Tuning an antibody against a late embryogenesis abundant protein

The target is a late embryogenesis abundant protein from Enterobacterales: MNAFKTLFLSALLVSTGVLADSSTHTGSLKNQASQQAEKISNRAEEAAHKAEHRIEEKQQQAENRLRNGGEVSTTDKVKEDAQKAWNRTKETTEKAWNRTKEAAQQAGDAVSEKVSE

The starting binder is an antibody Fv: VH: EVQLQQSGPELVKPGASVKMSCKASGYTYTNATMHWNKQSHGKSLEWIGYILSNSGATGYNHKFKGKATLTVDKSSSTAYMDVRTLTSEDSAVYYCGRFDPRPQTYWGQGTTLTVSS VL: DVLMTQTPLSLPVSLGDQASISCRSSQTLLDSDGNSYLEWYLQKPGQSPKLLIYKASNRASGVPDRFSGSGSGTDFTLKISRVEAEDLGVYYCFQSKYIPLTFGGGTKLEIK

The predicted pose of the binder on its target:
Amino acid sequence: MNAFKTLFLSALLVSTGVLADSSTHTGSLKNQASQQAEKISNRAEEAAHKAEHRIEEKQQQAENRLRNGGEVSTTDKVKEDAQKAWNRTKETTEKAWNRTKEAAQQAGDAVSEKVSE
Amino acid sequence: EVQLQQSGPELVKPGASVKMSCKASGYTYTNATMHWNKQSHGKSLEWIGYILSNSGATGYNHKFKGKATLTVDKSSSTAYMDVRTLTSEDSAVYYCGRFDPRPQTYWGQGTTLTVSS
Amino acid sequence: DVLMTQTPLSLPVSLGDQASISCRSSQTLLDSDGNSYLEWYLQKPGQSPKLLIYKASNRASGVPDRFSGSGSGTDFTLKISRVEAEDLGVYYCFQSKYIPLTFGGGTKLEIK
């Protein structure tokens, strides 16, 4: 966690009037901030991969039509449909894996925080 | 650890069909893909297709569409591949492979198919 | 289909040598976060393939650090810094960006 994120979270807690046990709360807030940063990164990567797949699907479709003089070949259509399905599968698998990792990390941090009390 | 156990060797005549199996054990990631690959003697691997273990959704190599059919039985954690209208060109070792998280990470031991008059 | 071209087809080495295997794809395998959909597999005699490298440069779990992958987009290299007897077999590159998923033709690493 960089110093900017730590300072921002500390300032936010002060402005809302939540100050008790600052050293213990700062440690817990640092863990929560780290988890949130990872979740934000995962969502951004998922969105970027999805957008890339849509663009590439359109580009490949356009290239196939240009190669065939505007005609749709049966082979190209089968490949295009299979590629779209594969892209959706990759997107779904990535999301499910990220949610699993995020839930496991959250459970581990909850156990750690309970022990430190 | 994930283990993929494939069905035993098959000796069949041209024109017949064969159904081979791949049983997963050790770890069940519900959004995993099961992939199938063909390796003719002394040659490289050729990808056949995938099946999603939880939904049964499939994607095929266009070369194998209509030739191979992929199914899954979730209750037994077993994937199946049916290869129909066999010829000597179908003689190969067939591998299943599980994707976790990306790319193919676990492989079965292979099923040897011999198509002979 | 994406063509995966491996060179050389056969690579005779002495134990302890460095080995270098090349793979070229006919289309870019690069994704939006700068990773490439490229893997390396080793198939030892009589065995199923085993994952060595994923996303072009990441070693799979349990793979010795003498294996390294490099490259991006269309040109990729697998290096073995000091070949051991257990490294002998056929190496395959594999792309998972485009259907159909495709393997290279293989590079056989063998003793001189």

None of these antibodies has been made or tested, and both structures and outcomes are computed. Antibody residues carry H: for the heavy chain or L: for the light, numbered sequentially along each chain. Residues without a prefix belong to the target.

The site is helical and has two parts. One is mostly polar, with Glu45, His49, Glu52 and Glu56, and faces the light chain. The other runs from about Thr75 to Trp97, mixing alanines and tryptophans with polar side chains, and meets both chains. At each step we mutate the best design so far, the parent sequence, and compare the result with it.

We begin with H:Y50V in CDR-H2, which ranks far worse. In the parent sequence, the tyrosine lies against Trp86 and Thr89 and hydrogen-bonds to Thr89. The variant cannot be placed reliably on the target. Valine is short and has no hydroxyl, so it probably replaces neither the packing nor the bond.

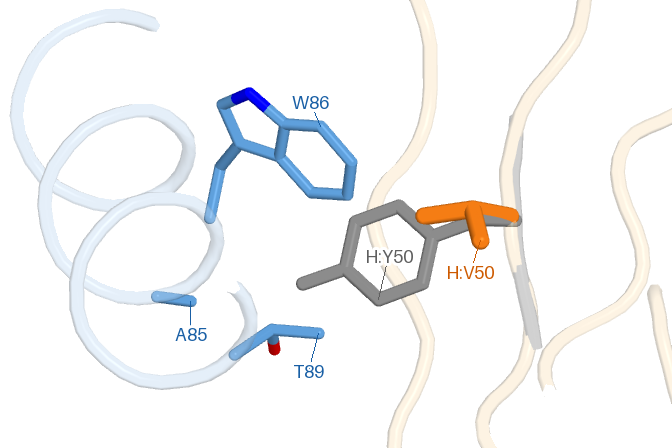
H:Y50V overlaid on the parent's pose near Ala85, Trp86 and Thr89, with the old side chain gray, the new one orange and the target's residues blue. Only one of the repeated predictions is pictured each time, with dashes for its possible hydrogen bonds; only those that persist from model to model count as bonds in the text.

Next comes H:N31S in CDR-H1, and it ranks worse. The asparagine rests on Ala96, whereas serine only grazes Ala96 and Thr93. The shorter side chain seems to give up useful contact, so asparagine stays.

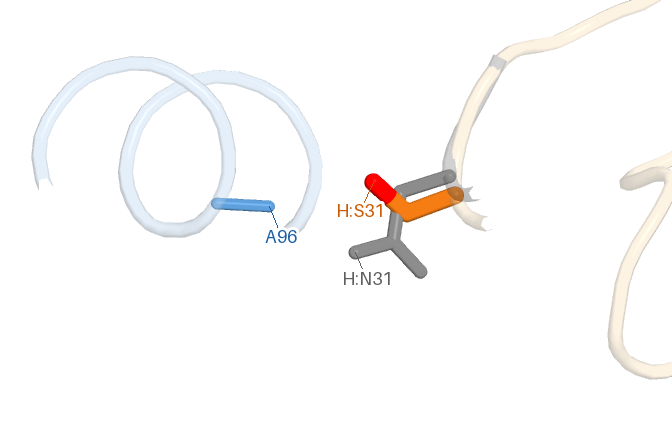
H:N31S beside Ala96.

The third step, H:Y50H + L:Y37F + L:S96Y + L:Y98G, ranks far worse. Beforehand, H:Tyr50 holds Trp86 and Thr89, and the backbone of L:Ser96 hydrogen-bonds to Trp86. L:Tyr98 only skims the target, and L:Tyr37 has no consistent contact. Afterwards there is no dependable model of the complex. Losing H:Tyr50 is a natural suspect, given the first step, but any of these mutations could contribute.

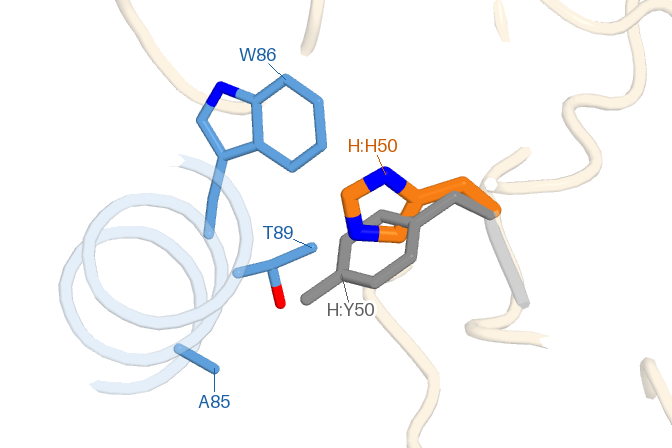
H:Y50H overlaid on the parent's pose, with Ala85, Trp86 and Thr89.

In CDR-H3, H:D100Y ranks far worse. The aspartate has no lasting contact with the target, yet with tyrosine the antibody's placement becomes uncertain. The contacts do not explain this. Perhaps the aspartate supports the loop's shape, or the ring has no room.

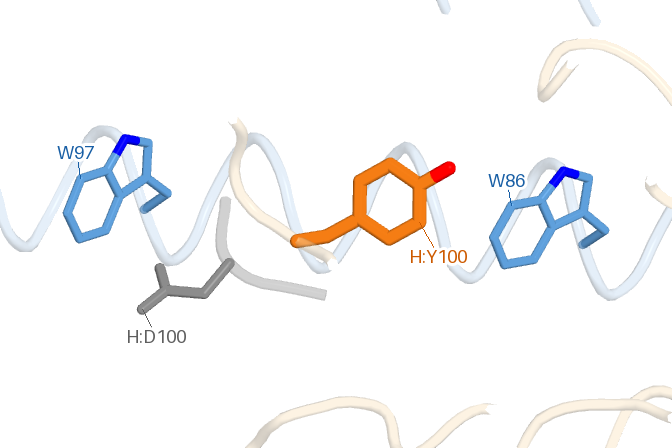
H:D100Y overlaid on the parent's pose, with Trp86 and Trp97.

Moving to CDR-L3, we try L:K97Q + L:Y98Q, and the design ranks far worse. L:Lys97 forms a salt bridge with Glu56 and backbone hydrogen bonds to Gln83 and Lys90, while L:Tyr98 brushes Glu56 and Gln83. The variant finds no convincing binding arrangement. Neutral glutamine cannot form that salt bridge, which is a plausible cost beside an acidic helix, though losing the tyrosine may matter too.

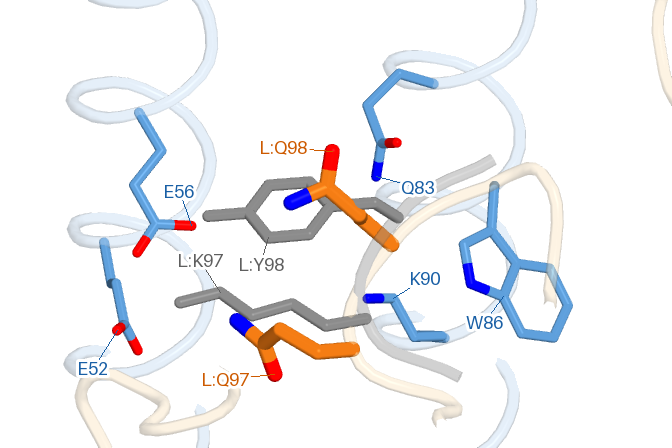
L:K97Q + L:Y98Q overlaid on the parent's pose, with Glu52, Glu56, Gln83, Trp86 and Lys90.

With L:L30W in CDR-L1, the design ranks better. Leucine just reaches Glu52, and tryptophan makes only glancing contact with Glu52 and Glu56, so the interface offers little explanation. The larger ring might help position the loop. L:Trp30 enters the parent sequence.

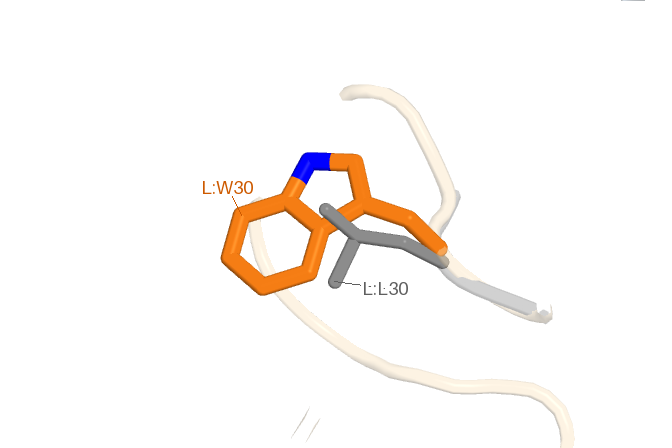
L:L30W, with no target residue close enough to draw.

Step seven is H:T58I + L:I99M, which ranks better. In CDR-H2, neither H:Thr58 nor H:Ile58 engages the target steadily. In CDR-L3, L:Ile99 sits against Ala82 and Trp86 and makes a backbone hydrogen bond to Gln83. Methionine keeps all this and adds packing against Gln83, perhaps because its long, flexible chain follows the helix surface more closely.

CDR-L1 also adjusts. L:Asp33 settles against His49 and leaves the like-charged Glu45, although L:Asp31 now approaches Glu52 and Glu56. We cannot divide the credit between the mutations, and both are carried forward.

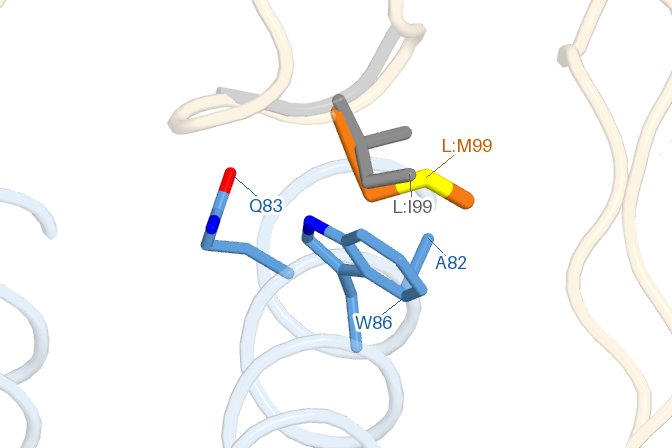
L:I99M with Ala82, Gln83 and Trp86.

Now take L:D33P, in CDR-L1. It ranks about the same. The aspartate both touches His49 and hydrogen-bonds to it, while proline keeps only the packing. Meanwhile L:Asp31 picks up a hydrogen bond to His49 and is no longer close to Glu56. The trade appears to be even, and the parent sequence is unchanged.

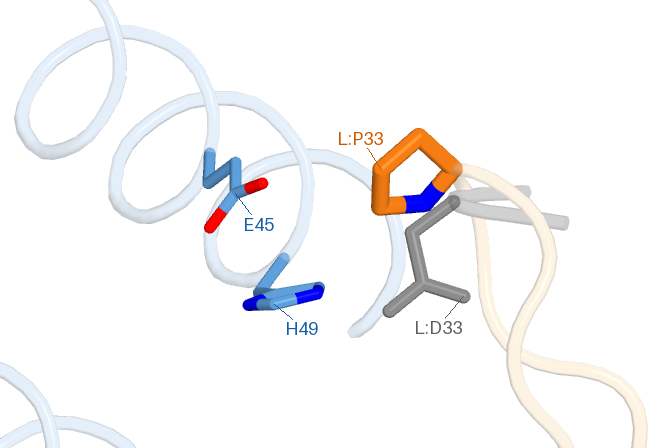
L:D33P with Glu45 and His49.

The combination H:G59V + H:F99L + L:W30L + L:D33P ranks better. In CDR-H2, H:Gly59 has no side chain to offer, whereas valine reaches Ala82, a suitable nonpolar partner. L:Pro33 gives up the aspartate's hydrogen bond but now lies across Glu45, Ala48 and His49. H:Leu99 in CDR-H3, like the phenylalanine before it, makes no steady contact. L:Trp30, by now off the target, returns to a leucine that grazes Glu52.

Elsewhere, the heavy framework gains contacts, H:His62 with Thr75 and Val78, and H:Lys65 with Val78. Packing is lost between H:Tyr29 and Thr100, H:Asn31 and Ala96, and H:Tyr50 and Thr89. Since the proline alone makes little difference, the gain presumably needs at least one of its companions. The whole set passes into the parent sequence.

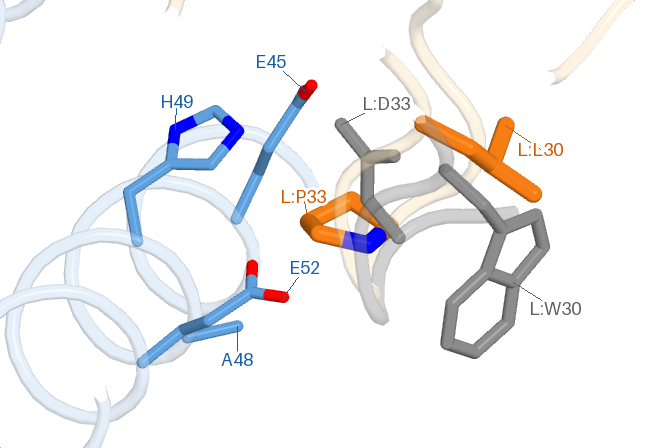
L:D33P + L:W30L with Glu45, Ala48, His49 and Glu52.

Step ten, H:Y29V + H:V59L, ranks worse. In CDR-H1, H:Tyr29 has only a light touch on Trp97 at this point, and valine loses it. H:Leu59 extends beyond Ala82 to Ala85 and Trp86, while H:Tyr50 regains packing with Thr89 and L:Ser32 with Glu52. However, H:Tyr50 loses a hydrogen bond to the Ala85 backbone, and H:His62 lets go of Thr75 and Lys79. The larger leucine may displace its neighbours, but its effect is not isolated. We keep neither mutation.

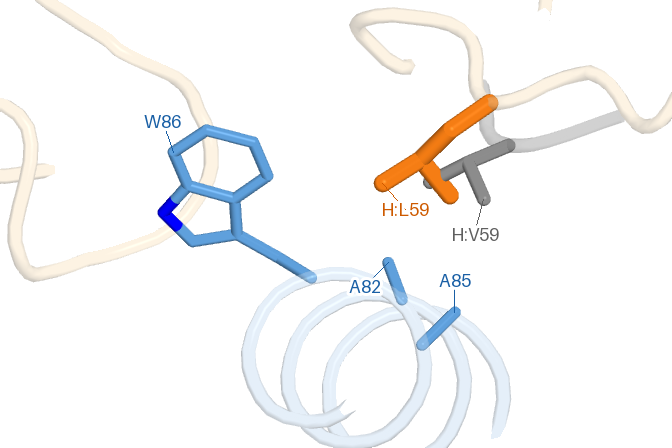
H:V59L with Ala82, Ala85 and Trp86.

Back in CDR-L3, L:L101F ranks worse. Both leucine and phenylalanine meet Trp86, and L:Tyr37 gains contact with Lys90. But H:His35 and H:Pro101 come away from Trp86, and H:Tyr50 loses its bond to Ala85. The bulkier ring probably disturbs the pocket that the two chains form around this tryptophan. Leucine stays.

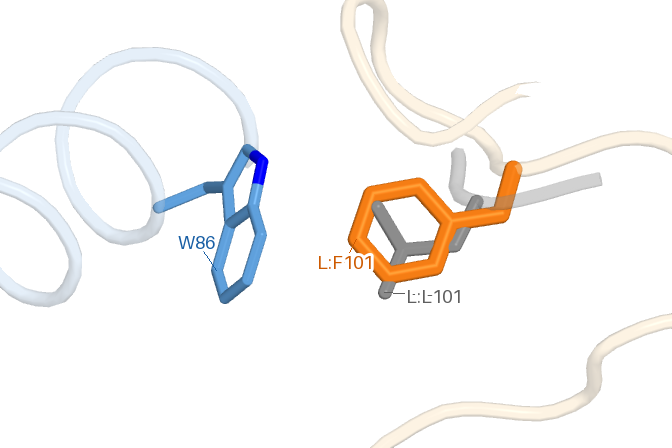
L:L101F beside Trp86.

When we make L:S96W + L:Y98N in the same loop, the design ranks worse. L:Trp96 keeps the serine's backbone bond to Trp86 and adds packing against Trp86 and Lys90. L:Asn98 still brushes Gln83 but no longer Glu56. H:Tyr50 gains packing with Thr89 and L:Ser32 a backbone bond to His49, yet H:Pro101 again leaves Trp86. Crowding there, or the missing tyrosine, may outweigh the additions, and the pair is dropped.

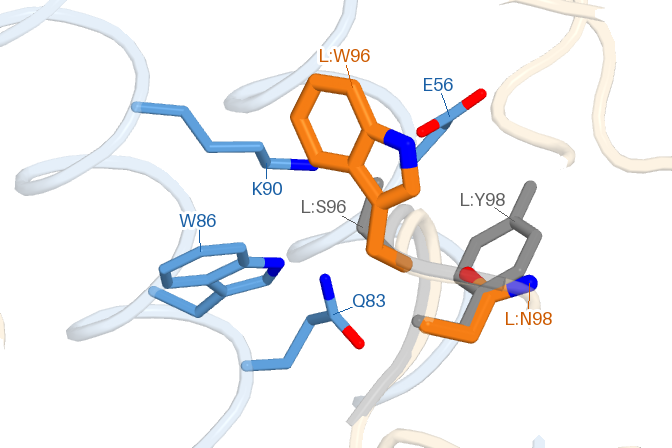
L:S96W + L:Y98N with Glu56, Gln83, Trp86 and Lys90.

For H:V59A + L:D31E + L:S32R + L:Y98L, the ranking is essentially unchanged. H:Ala59 still reaches Ala82. L:Asp31 hydrogen-bonds to His49 but sits near the like charge of Glu52. The longer glutamate instead bonds to His53, rests against both histidines and forms a salt bridge with Lys90. L:Arg32 keeps the backbone bond to Glu52 but lacks the one from the serine hydroxyl, and L:Leu98 grazes only Gln83.

Around them, H:Tyr50 gains packing with Thr89, and L:Pro33 trades contact with Glu45 for a backbone bond to His49. H:Pro101 leaves Trp86, and H:Arg102 leaves Trp97. Gains and losses seem to cancel, and the parent sequence stands.

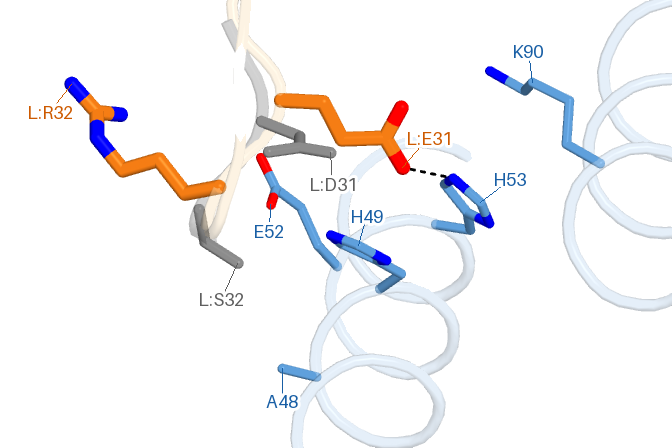
L:D31E + L:S32R with Ala48, His49, Glu52, His53 and Lys90.

Then comes L:L101Y, which ranks far worse. Leucine fits against Trp86, but with tyrosine no trustworthy complex emerges. Together with the phenylalanine result, this suggests that an aromatic ring is too bulky here, and that a hydroxyl in this largely nonpolar pocket adds a further cost.

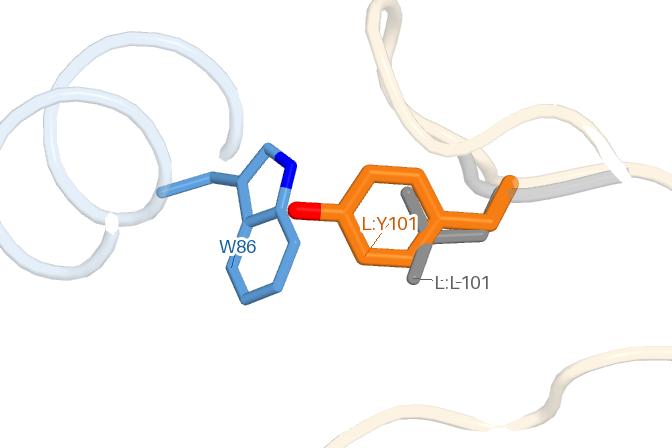
L:L101Y overlaid on the parent's pose beside Trp86.

The best design is therefore the one from step nine. It carries H:T58I + H:G59V + H:F99L + L:D33P + L:I99M, ranks far better than the start, and has a confidently predicted interface.

Its sequence is: VH: EVQLQQSGPELVKPGASVKMSCKASGYTYTNATMHWNKQSHGKSLEWIGYILSNSGAIVYNHKFKGKATLTVDKSSSTAYMDVRTLTSEDSAVYYCGRLDPRPQTYWGQGTTLTVSS VL: DVLMTQTPLSLPVSLGDQASISCRSSQTLLDSPGNSYLEWYLQKPGQSPKLLIYKASNRASGVPDRFSGSGSGTDFTLKISRVEAEDLGVYYCFQSKYMPLTFGGGTKLEIK

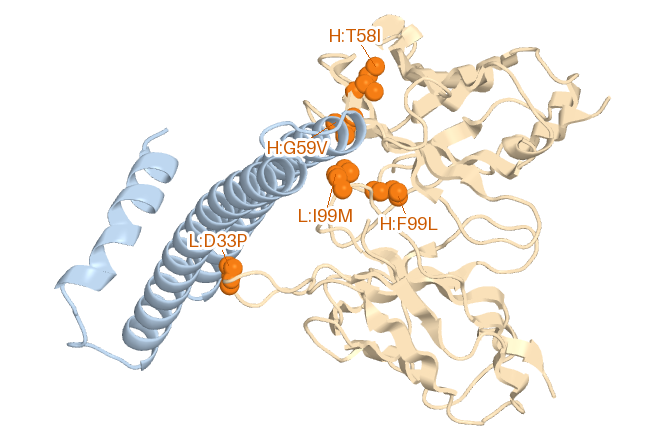
The whole final complex, with the target pale blue, the antibody pale orange and the side chains that differ from the start as orange spheres.

So what does this target want from a binder? The predictions favor a close-fitting pocket around Trp86, built from H:His35, H:Tyr50, H:Pro101, L:Met99 and L:Leu101, with a backbone hydrogen bond from L:Ser96. The clearest preferences are for tyrosine at H:50, whose hydroxyl reaches Ala85 and Thr89, and for aliphatic leucine at L:101. Near Ala82, a flexible nonpolar side chain at L:99 and a small one at H:59 look suitable, though that evidence comes from combined mutations. On either side, H:His62 and H:Lys65 cover Val78, and H:Arg102 and H:Pro103 cover Trp97.

Along the polar helix, the favored design offers a positive charge at L:97 for Glu56, hydrogen-bonding groups in CDR-L1 for Glu45, His49 and Glu52, and a compact proline at L:33. That loop appears comparatively tolerant of change.

The predictions argue against aromatic rings at L:101, valine in place of H:Tyr50, shortening H:Asn31, and replacing L:Lys97 and L:Tyr98 together. They also favor keeping H:Asp100 over tyrosine, although it has no steady contact of its own. Extra bulk around Trp86 calls for particular caution, because in these models it tends to come with lost contacts for its neighbours.